# A nanobody against the helical surface of Helicobacter arsenate reductase

This site on Helicobacter arsenate reductase posed a problem of mixed chemistry. One helix placed two aspartates beside a methionine and a glutamine, so a binder had to accommodate negative charge, a greasy side chain and a polar amide within a few turns. All structures and binding effects described here came from computer prediction, and none was measured.

Target sequence: MGVPLLYGIKTCGSVKKAIKLLDSHQIVYDFIDLKIHTPSLKDIEIWATQKGIQTILNTKGMTYKNLKKDNQLPQNDTLEENIALLHRVPMLLKRPIISYKEMLVVGFDEDTLMDFVQYVKGNQ

Starting nanobody, numbered sequentially along its chain: EVQLVESGGGLVQTGDSLRLSCAASGSDDALNRPAWFRQAPGKQRELVARVTKKGKLIYADFAKVRFTISRDTAKQTVYLQMSSLRPEDTAVYYCAVIHKPQSYWGQGTQVTVSS

Here is the predicted structure of the unmutated complex.
């Protein structure tokens, strides 16, 4: 019966908002720092299948733009190649990613996080 | 302390309608952010519908067309109107409320939809 996993960066505004909301509802979770830890290929595949690659891959930031400039993006824009890209460069993940059992949240939205809070409390 | 009691479940056939009720007691503000969840055997509890703090209605994708959450604050009761029921809707249905930091849950009411 593990606890929620929150993947993110400590200084990210959306991550800070998510942590504040979870803490106010006394949700115990483990923080996974994406600067230090790489999510597994299997986890990234599950997330991409569940939410879609466009939901989890940040193509608007400087990390992605620099890879494009340096010709380090996949030759084809396939699901499999983008999963491999996210595993190689986890900083391309949109933040936070919060998972518990079958439920996944990407980014910060108060209503979505409240659904997550009730899901956690109902499945512990 | 908030208490929740679900009722209205039962055995119905595919295509039938059913209305679930959840009576809340234990405080004047017992129906805070009410929600319906369901749990099929061997599965996680999943959201069906809820009412946000500001009164917005949120539905799971499977429920958006067929189910309606409503409430009667004078009776401290929340309802789930279910229509066009399918065998995959078979589950125990739970109502829940949030009184931060706590969530309160009913004991559940069984809905069984036969072919």
């Amino acid at each position: 019966m593990g606890v929620p996993l929150l993947y993110g960066i400590k200084t990210c505004g959306s991550v800070k908002k998510a942590i504040k909301l979870l803490d106010s509802h006394q949700i115990v979770y483990d923080f996974i720092d994406l600067k230090i830890h790489t999510p597994s290929l299997k986890d990234i595949e599950i997330w991409a299948t569940q939410k879609g690659i466009q939901t989890i891959l940040n193509t608007k930031g400087m990390t992605y733009k620099n890879l494009k400039k340096d010709n380090q993006l996949p030759q084809n824009d396939t699901l499999e190649e983008n999963i491999a890209l996210l595993h190689r460069v986890p900083m391309l993940l949109k933040r936070p990613i919060i998972s518990y059992k079958e439920m996944l949240v990407v980014g910060f939205d108060e209503d979505t996080l409240m659904d997550f809070v009730q899901y956690v409390k109902g499945n512990q | 302390e908030v208490q929740l009691v679900e009722s209205g479940g039962g055995l119905v056939q595919t295509g039938d309608s059913l209305r679930l009720s959840c009576a809340a007691s234990g405080s004047d503000d017992a129906l805070n952010r009410p929600a319906w969840f369901r749990q099929a055997p061997g599965k996680q509890r999943e959201l069906v519908a809820r009412v946000t703090k500001k009164g917005k209605l949120i539905y799971a994708d499977f429920a958006k067309v067929r189910f309606t959450i409503s409430r009667d604050t004078a009776k401290q009761t929340v309802y789930l109107q279910m229509s066009s029921l399918r065998p995959e809707d078979t589950a125990v249905y739970y109502c829940a409320v949030i009184h931060k930091p706590q969530s309160y849950w009913g004991q559940g009411t069984q809905v069984t939809v036969s072919s």

In the starting model, the binder's CDR2 residues R50 and K56 formed salt bridges at the target's acidic patch, D111 and D115. CDR3 lay across target M114 and Q118 and reached H25, while framework residues covered the helix end around target G122. This design was the first baseline, meaning the best design so far, on which each trial was built.

## CDR3 and its neighbors along the helix

Trial 1 evaluated I58E+I98E+P101H, and the prediction was strongly unfavorable. Binder I58 had rested against target D111, I98 against M114 and Q118, and P101 against H25 and Q26. The variant had no reliable pose. Placing one carboxylate beside an aspartate and another against a methionine was plausibly costly, although the three edits could not be separated.

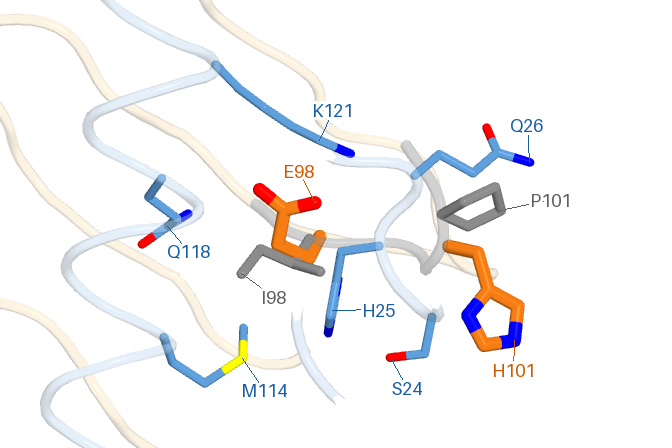
P101H and I98E on the earlier pose near target H25, M114 and Q118, with old side chains gray, new ones orange and target residues blue. Dashes in these pictures mark polar contacts in a single prediction; the text counts only contacts that most of the models share.

In trial 2, P101M+Q102K raised predicted binding and became the baseline. The pose shifted, and the flexible methionine at this CDR3 position lay against target E110 and M114, while binder K102 only grazed M114. Binder R33 gained a salt bridge to target D111, and framework Q44 lost its contacts. The gain may have come from this rearrangement as much as from either side chain.

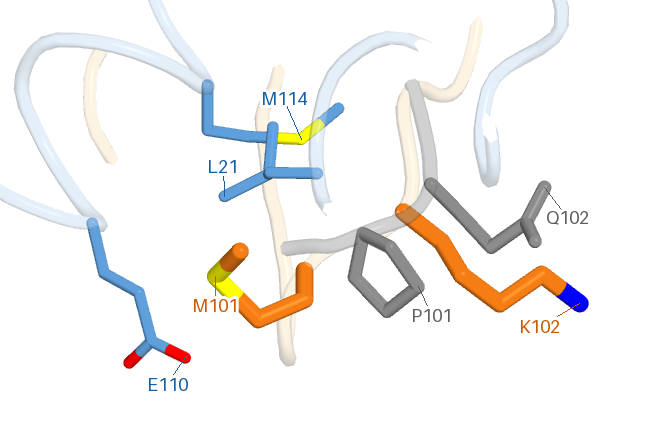
P101M and Q102K near target L21, E110 and M114, with the old binder laid onto the new pose.

R33G+S103G, in trial 3, seemed to hurt modelled binding badly. In CDR1, R33 had been pairing with both target D111 and D115, and in CDR3, S103 had hydrogen-bonded to target Q118. Glycines could supply neither interaction, and no dependable pose emerged.

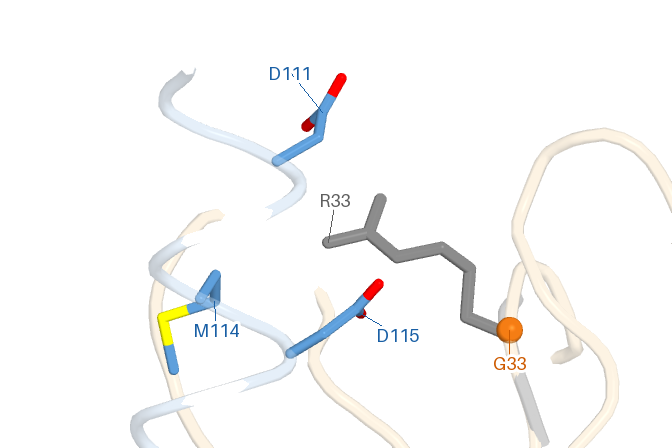
R33G on the earlier pose, beside target D111, M114 and D115.

Trial 4, L57A+M101P+K102S, was a large predicted regression from the baseline. The complex could not be placed with confidence. Binder L57 in CDR2 had made no stable contact and K102 very little, so losing M101 against target E110 and M114 was a plausible but unisolated cause.

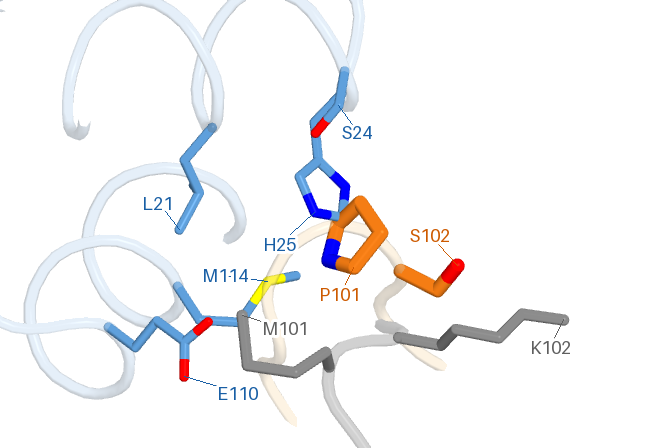
M101P and K102S on the earlier pose, near target H25, E110 and M114.

For R33L+S103N in trial 5, the computed verdict was very unfavorable. Leucine could not reproduce the arginine's salt bridges, and asparagine may not have fitted where serine had bonded to target Q118. The model offered no trustworthy pose in which to check either idea.

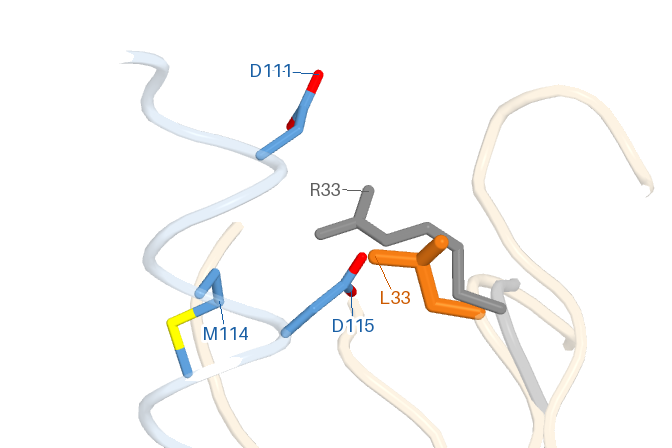
R33L on the earlier pose, facing target D111, M114 and D115.

In trial 6, K102S+S103R lowered predicted binding. The nanobody docked differently, with its S102 hydrogen-bonding to target K51 and its R103 pairing with target D109 and D111. These bonds replaced a light touch on M114 and the hydrogen bond to Q118, showing that new salt bridges need not make a better complex.

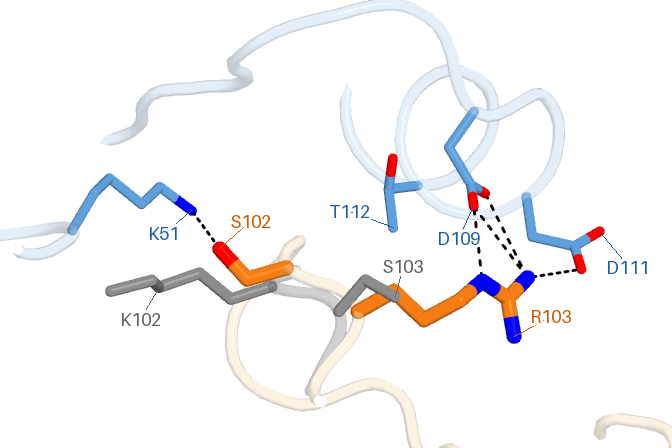
S103R and K102S near target K51, D109 and D111, with the old binder laid onto the new pose.

## The margins of the interface

L57A+K102Q, in trial 7, appeared to help predicted binding, and both edits were carried forward. Binder position 57 still had no lasting contact. The restored Q102 brushed target H25 and M114, where lysine had brushed only M114, a difference too small to explain the gain. The result did suggest that L57A alone had not caused the loss in trial 4.

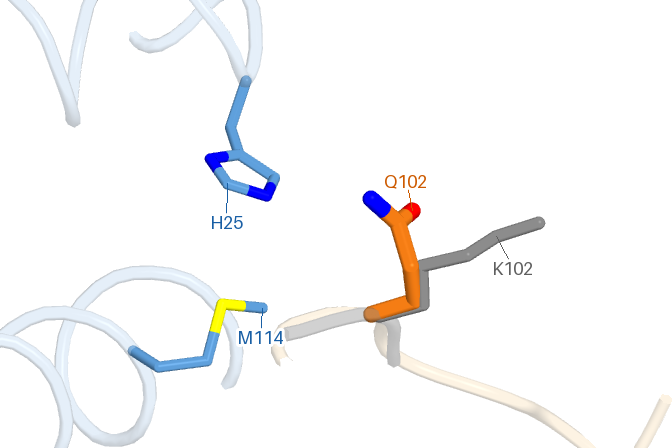
K102Q beside target H25 and M114.

Trial 8, D28T+I58G+V97T, was a large predicted improvement and became the baseline. Binder positions 28 in CDR1 and 58 in CDR2 had no consistent target contact before or after. In CDR3, V97 had made a backbone hydrogen bond to target Q118, which T97 merely skimmed.

The pose shifted again. Binder R33 gave up its salt bridge to target D111 but gained packing on M114, while framework Q44 regained target K101 and R45 made a backbone hydrogen bond to target N123. The edits may have acted indirectly, through loop shape or reduced negative charge, and none could be credited alone.

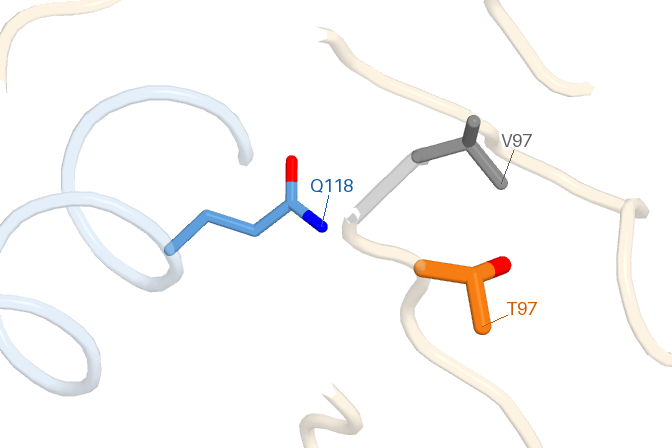
V97T next to target Q118.

## The acidic patch and the adjoining methionine

Trial 9 tested R33Q+I98F, and the predicted effect was sharply unfavorable. Binder R33 had been hydrogen-bonding to the backbone of target D111, lying on M114 and pairing with D115. Glutamine offered less reach and no charge, and phenylalanine may have crowded the spot that I98 filled against target M114 and Q118. No convincing pose was found.

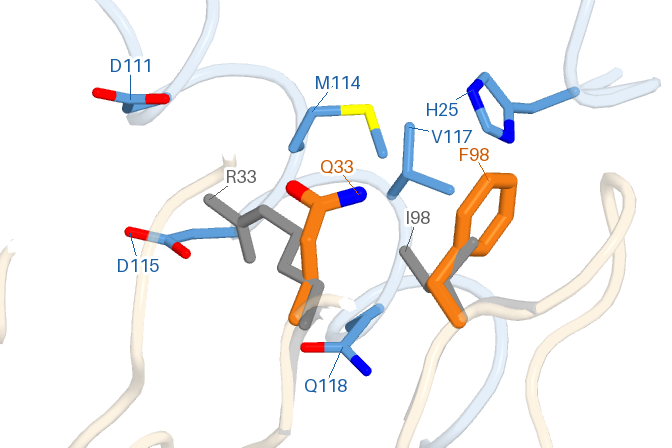
I98F and R33Q on the earlier pose, around target D111, M114, D115 and Q118.

In trial 10, R50I+S103T greatly reduced expected binding. Isoleucine removed the charge with which binder R50 had paired with target D115, and threonine added a branch where S103 had sat against target K121. The pose became uncertain, and the lost salt bridge seemed the likelier cause.

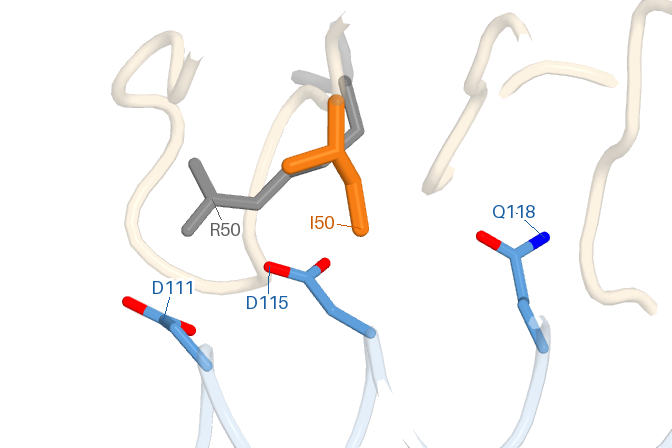
R50I on the earlier pose, near target D111, D115 and Q118.

R33Y+S103L, in trial 11, looked very harmful to predicted binding. Tyrosine could not form the salt bridge to target D115, and leucine put more bulk beside target K121. Without a credible pose, the blame could not be divided.

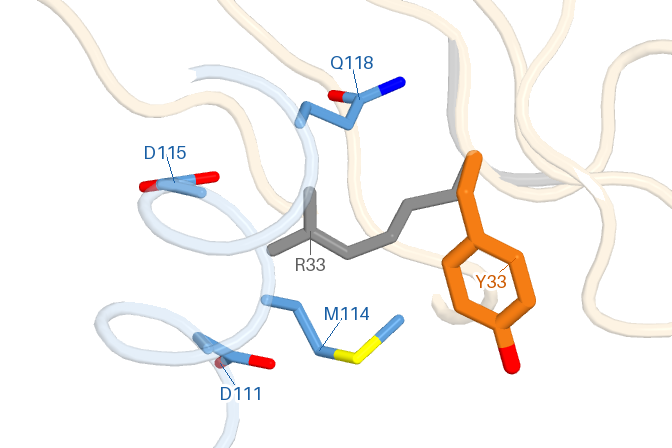
R33Y on the earlier pose, near target D111, M114 and D115.

Trial 12, R50T+T52R, fell far below the baseline in the prediction. Binder T50 hardly reached target D115, but R52 took over the salt bridge while keeping the threonine's contact with D111. Binder R33 and K53 also gained salt bridges, to target D111 and E110 respectively. The contacts did not explain the loss, although it hinted that the placement of a charge mattered more than the number of ion pairs.

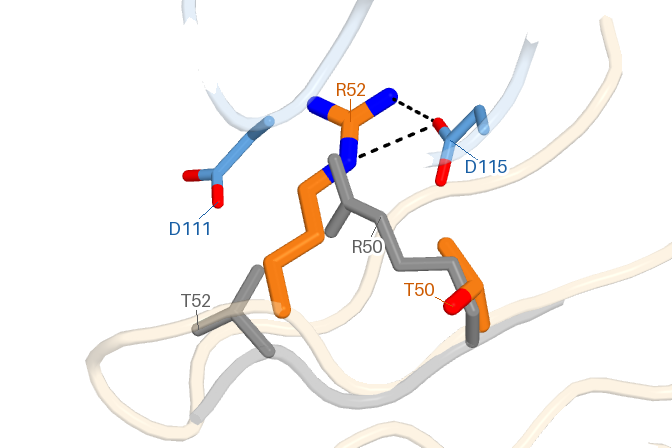
T52R and R50T beside target D111 and D115.

## CDR1 and CDR3 across the two helices

Trial 13 evaluated R33W+M101S, and the computed call was neutral, leaving the baseline in place. Binder W33 lay against target D111 and M114 without the arginine's salt bridge, so its broad ring may have compensated through packing. Binder M101 had by then settled against target S24 and H25 on a second helix, which serine touched only lightly.

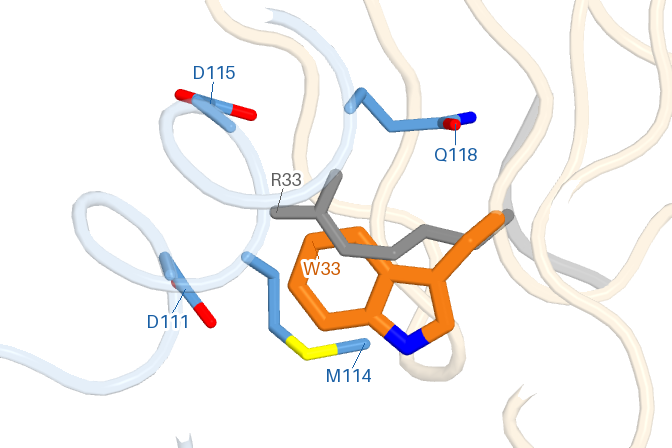
R33W beside target D111, M114 and D115.

In trial 14, M101E+Q102Y kept predicted binding about steady and was not retained. Binder E101 only skirted target S24, H25 and Q26, and Y102 lost the glutamine's faint contact with Q26. This part of CDR3 apparently contributed little in this pose.

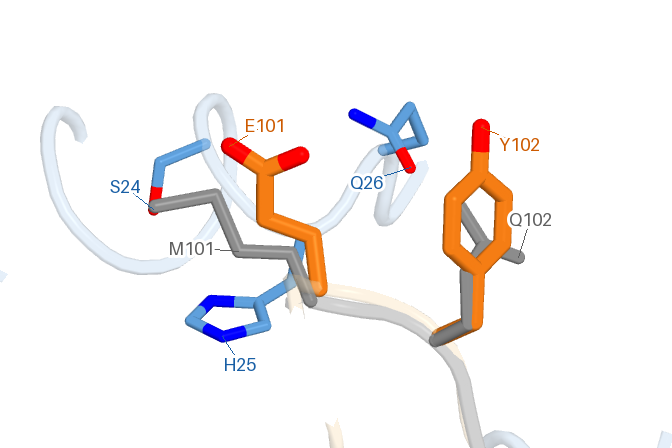
M101E and Q102Y near target S24, H25 and Q26.

R33K+T97S, in trial 15, seemed to weaken modelled binding severely, and no reliable pose remained. Lysine kept the charge but lacked arginine's flat, multiply hydrogen-bonding tip, which may have mattered across target D111, M114 and D115. Binder T97 had scarcely touched target Q118, but an effect of serine on the loop could not be excluded.

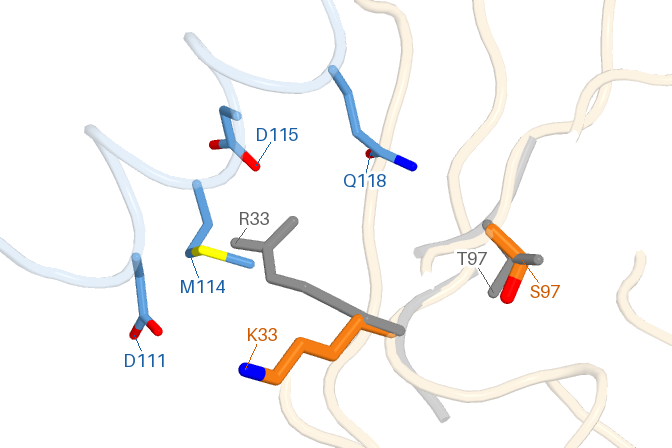
R33K and T97S on the earlier pose, near target D111, M114, D115 and Q118.

Trial 16, R33V+I98N, was a steep predicted step down from the baseline. The nanobody adopted another pose, with its V33 against target D23 and Q26 and its N98 hydrogen-bonding to target D23 and the backbone of I27 and Y29. Both original residues had covered target M114, and a smaller side chain and a polar one probably could not hold that arrangement.

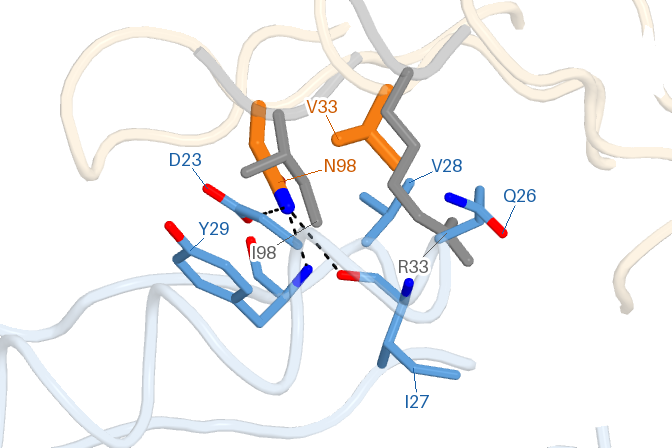
I98N and R33V near target D23, Q26, I27 and Y29, with the old binder laid onto the new pose.

For R33M+A35I+R50S in trial 17, the prediction was heavily unfavorable. The edits removed both binder arginines that paired with target D115 and enlarged CDR1 residue A35, which had just reached target Q118. Uncompensated charge or crowding could have explained the lack of a well-defined pose.

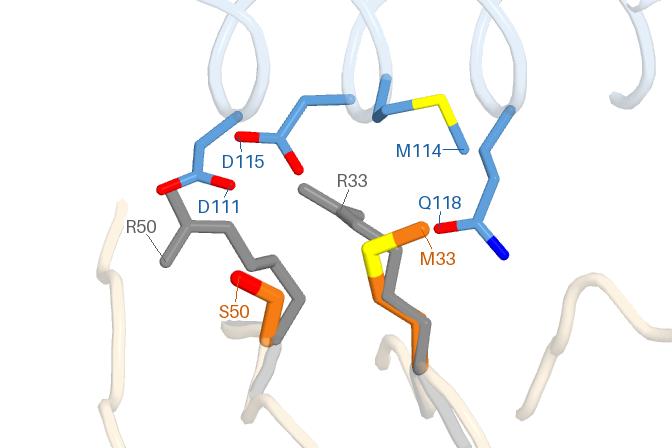
R33M and R50S on the earlier pose, near target D111, M114, D115 and Q118.

## What this target wants from a binder

The best design came from trial 8. It differed from the start by D28T+L57A+I58G+V97T+P101M, and it was predicted to bind far better, with a confidently modelled interface.

Final sequence: EVQLVESGGGLVQTGDSLRLSCAASGSTDALNRPAWFRQAPGKQRELVARVTKKGKAGYADFAKVRFTISRDTAKQTVYLQMSSLRPEDTAVYYCATIHKMQSYWGQGTQVTVSS

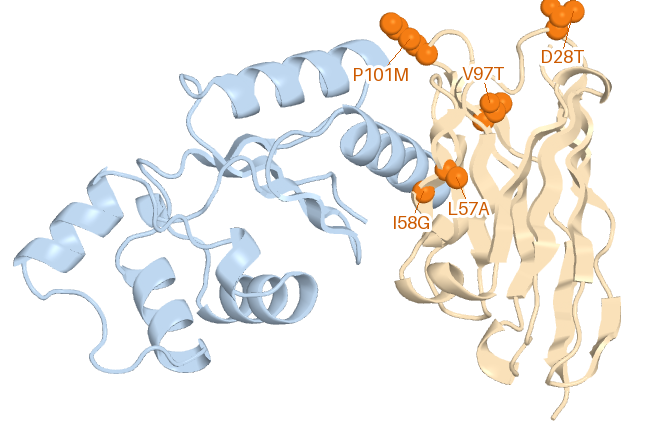
The final complex, with the target pale blue, the binder pale orange and side chains that differ from the start as orange spheres.

The predictions favored arginines at binder positions 33 and 50, both facing target D115, with R33 also spanning D111 and M114. Tryptophan was the only replacement at 33 found in a variant that held level, suggesting a need for a large side chain with a flat face. They also favored the aliphatic I98 over target M114 and Q118 and the small S103 beside K121, although these positions were only ever edited together with others. Framework F37, R45, L47 and W105, never varied, covered the helix from target D115 to N123.

Binder positions 101 and 102 looked permissive in the final pose, and the largest predicted gain came from edits with little direct contact. The predictions argued against stripping the arginines, putting polar or bulky residues at 98, replacing S103, and adding salt bridges at the expense of the existing fit.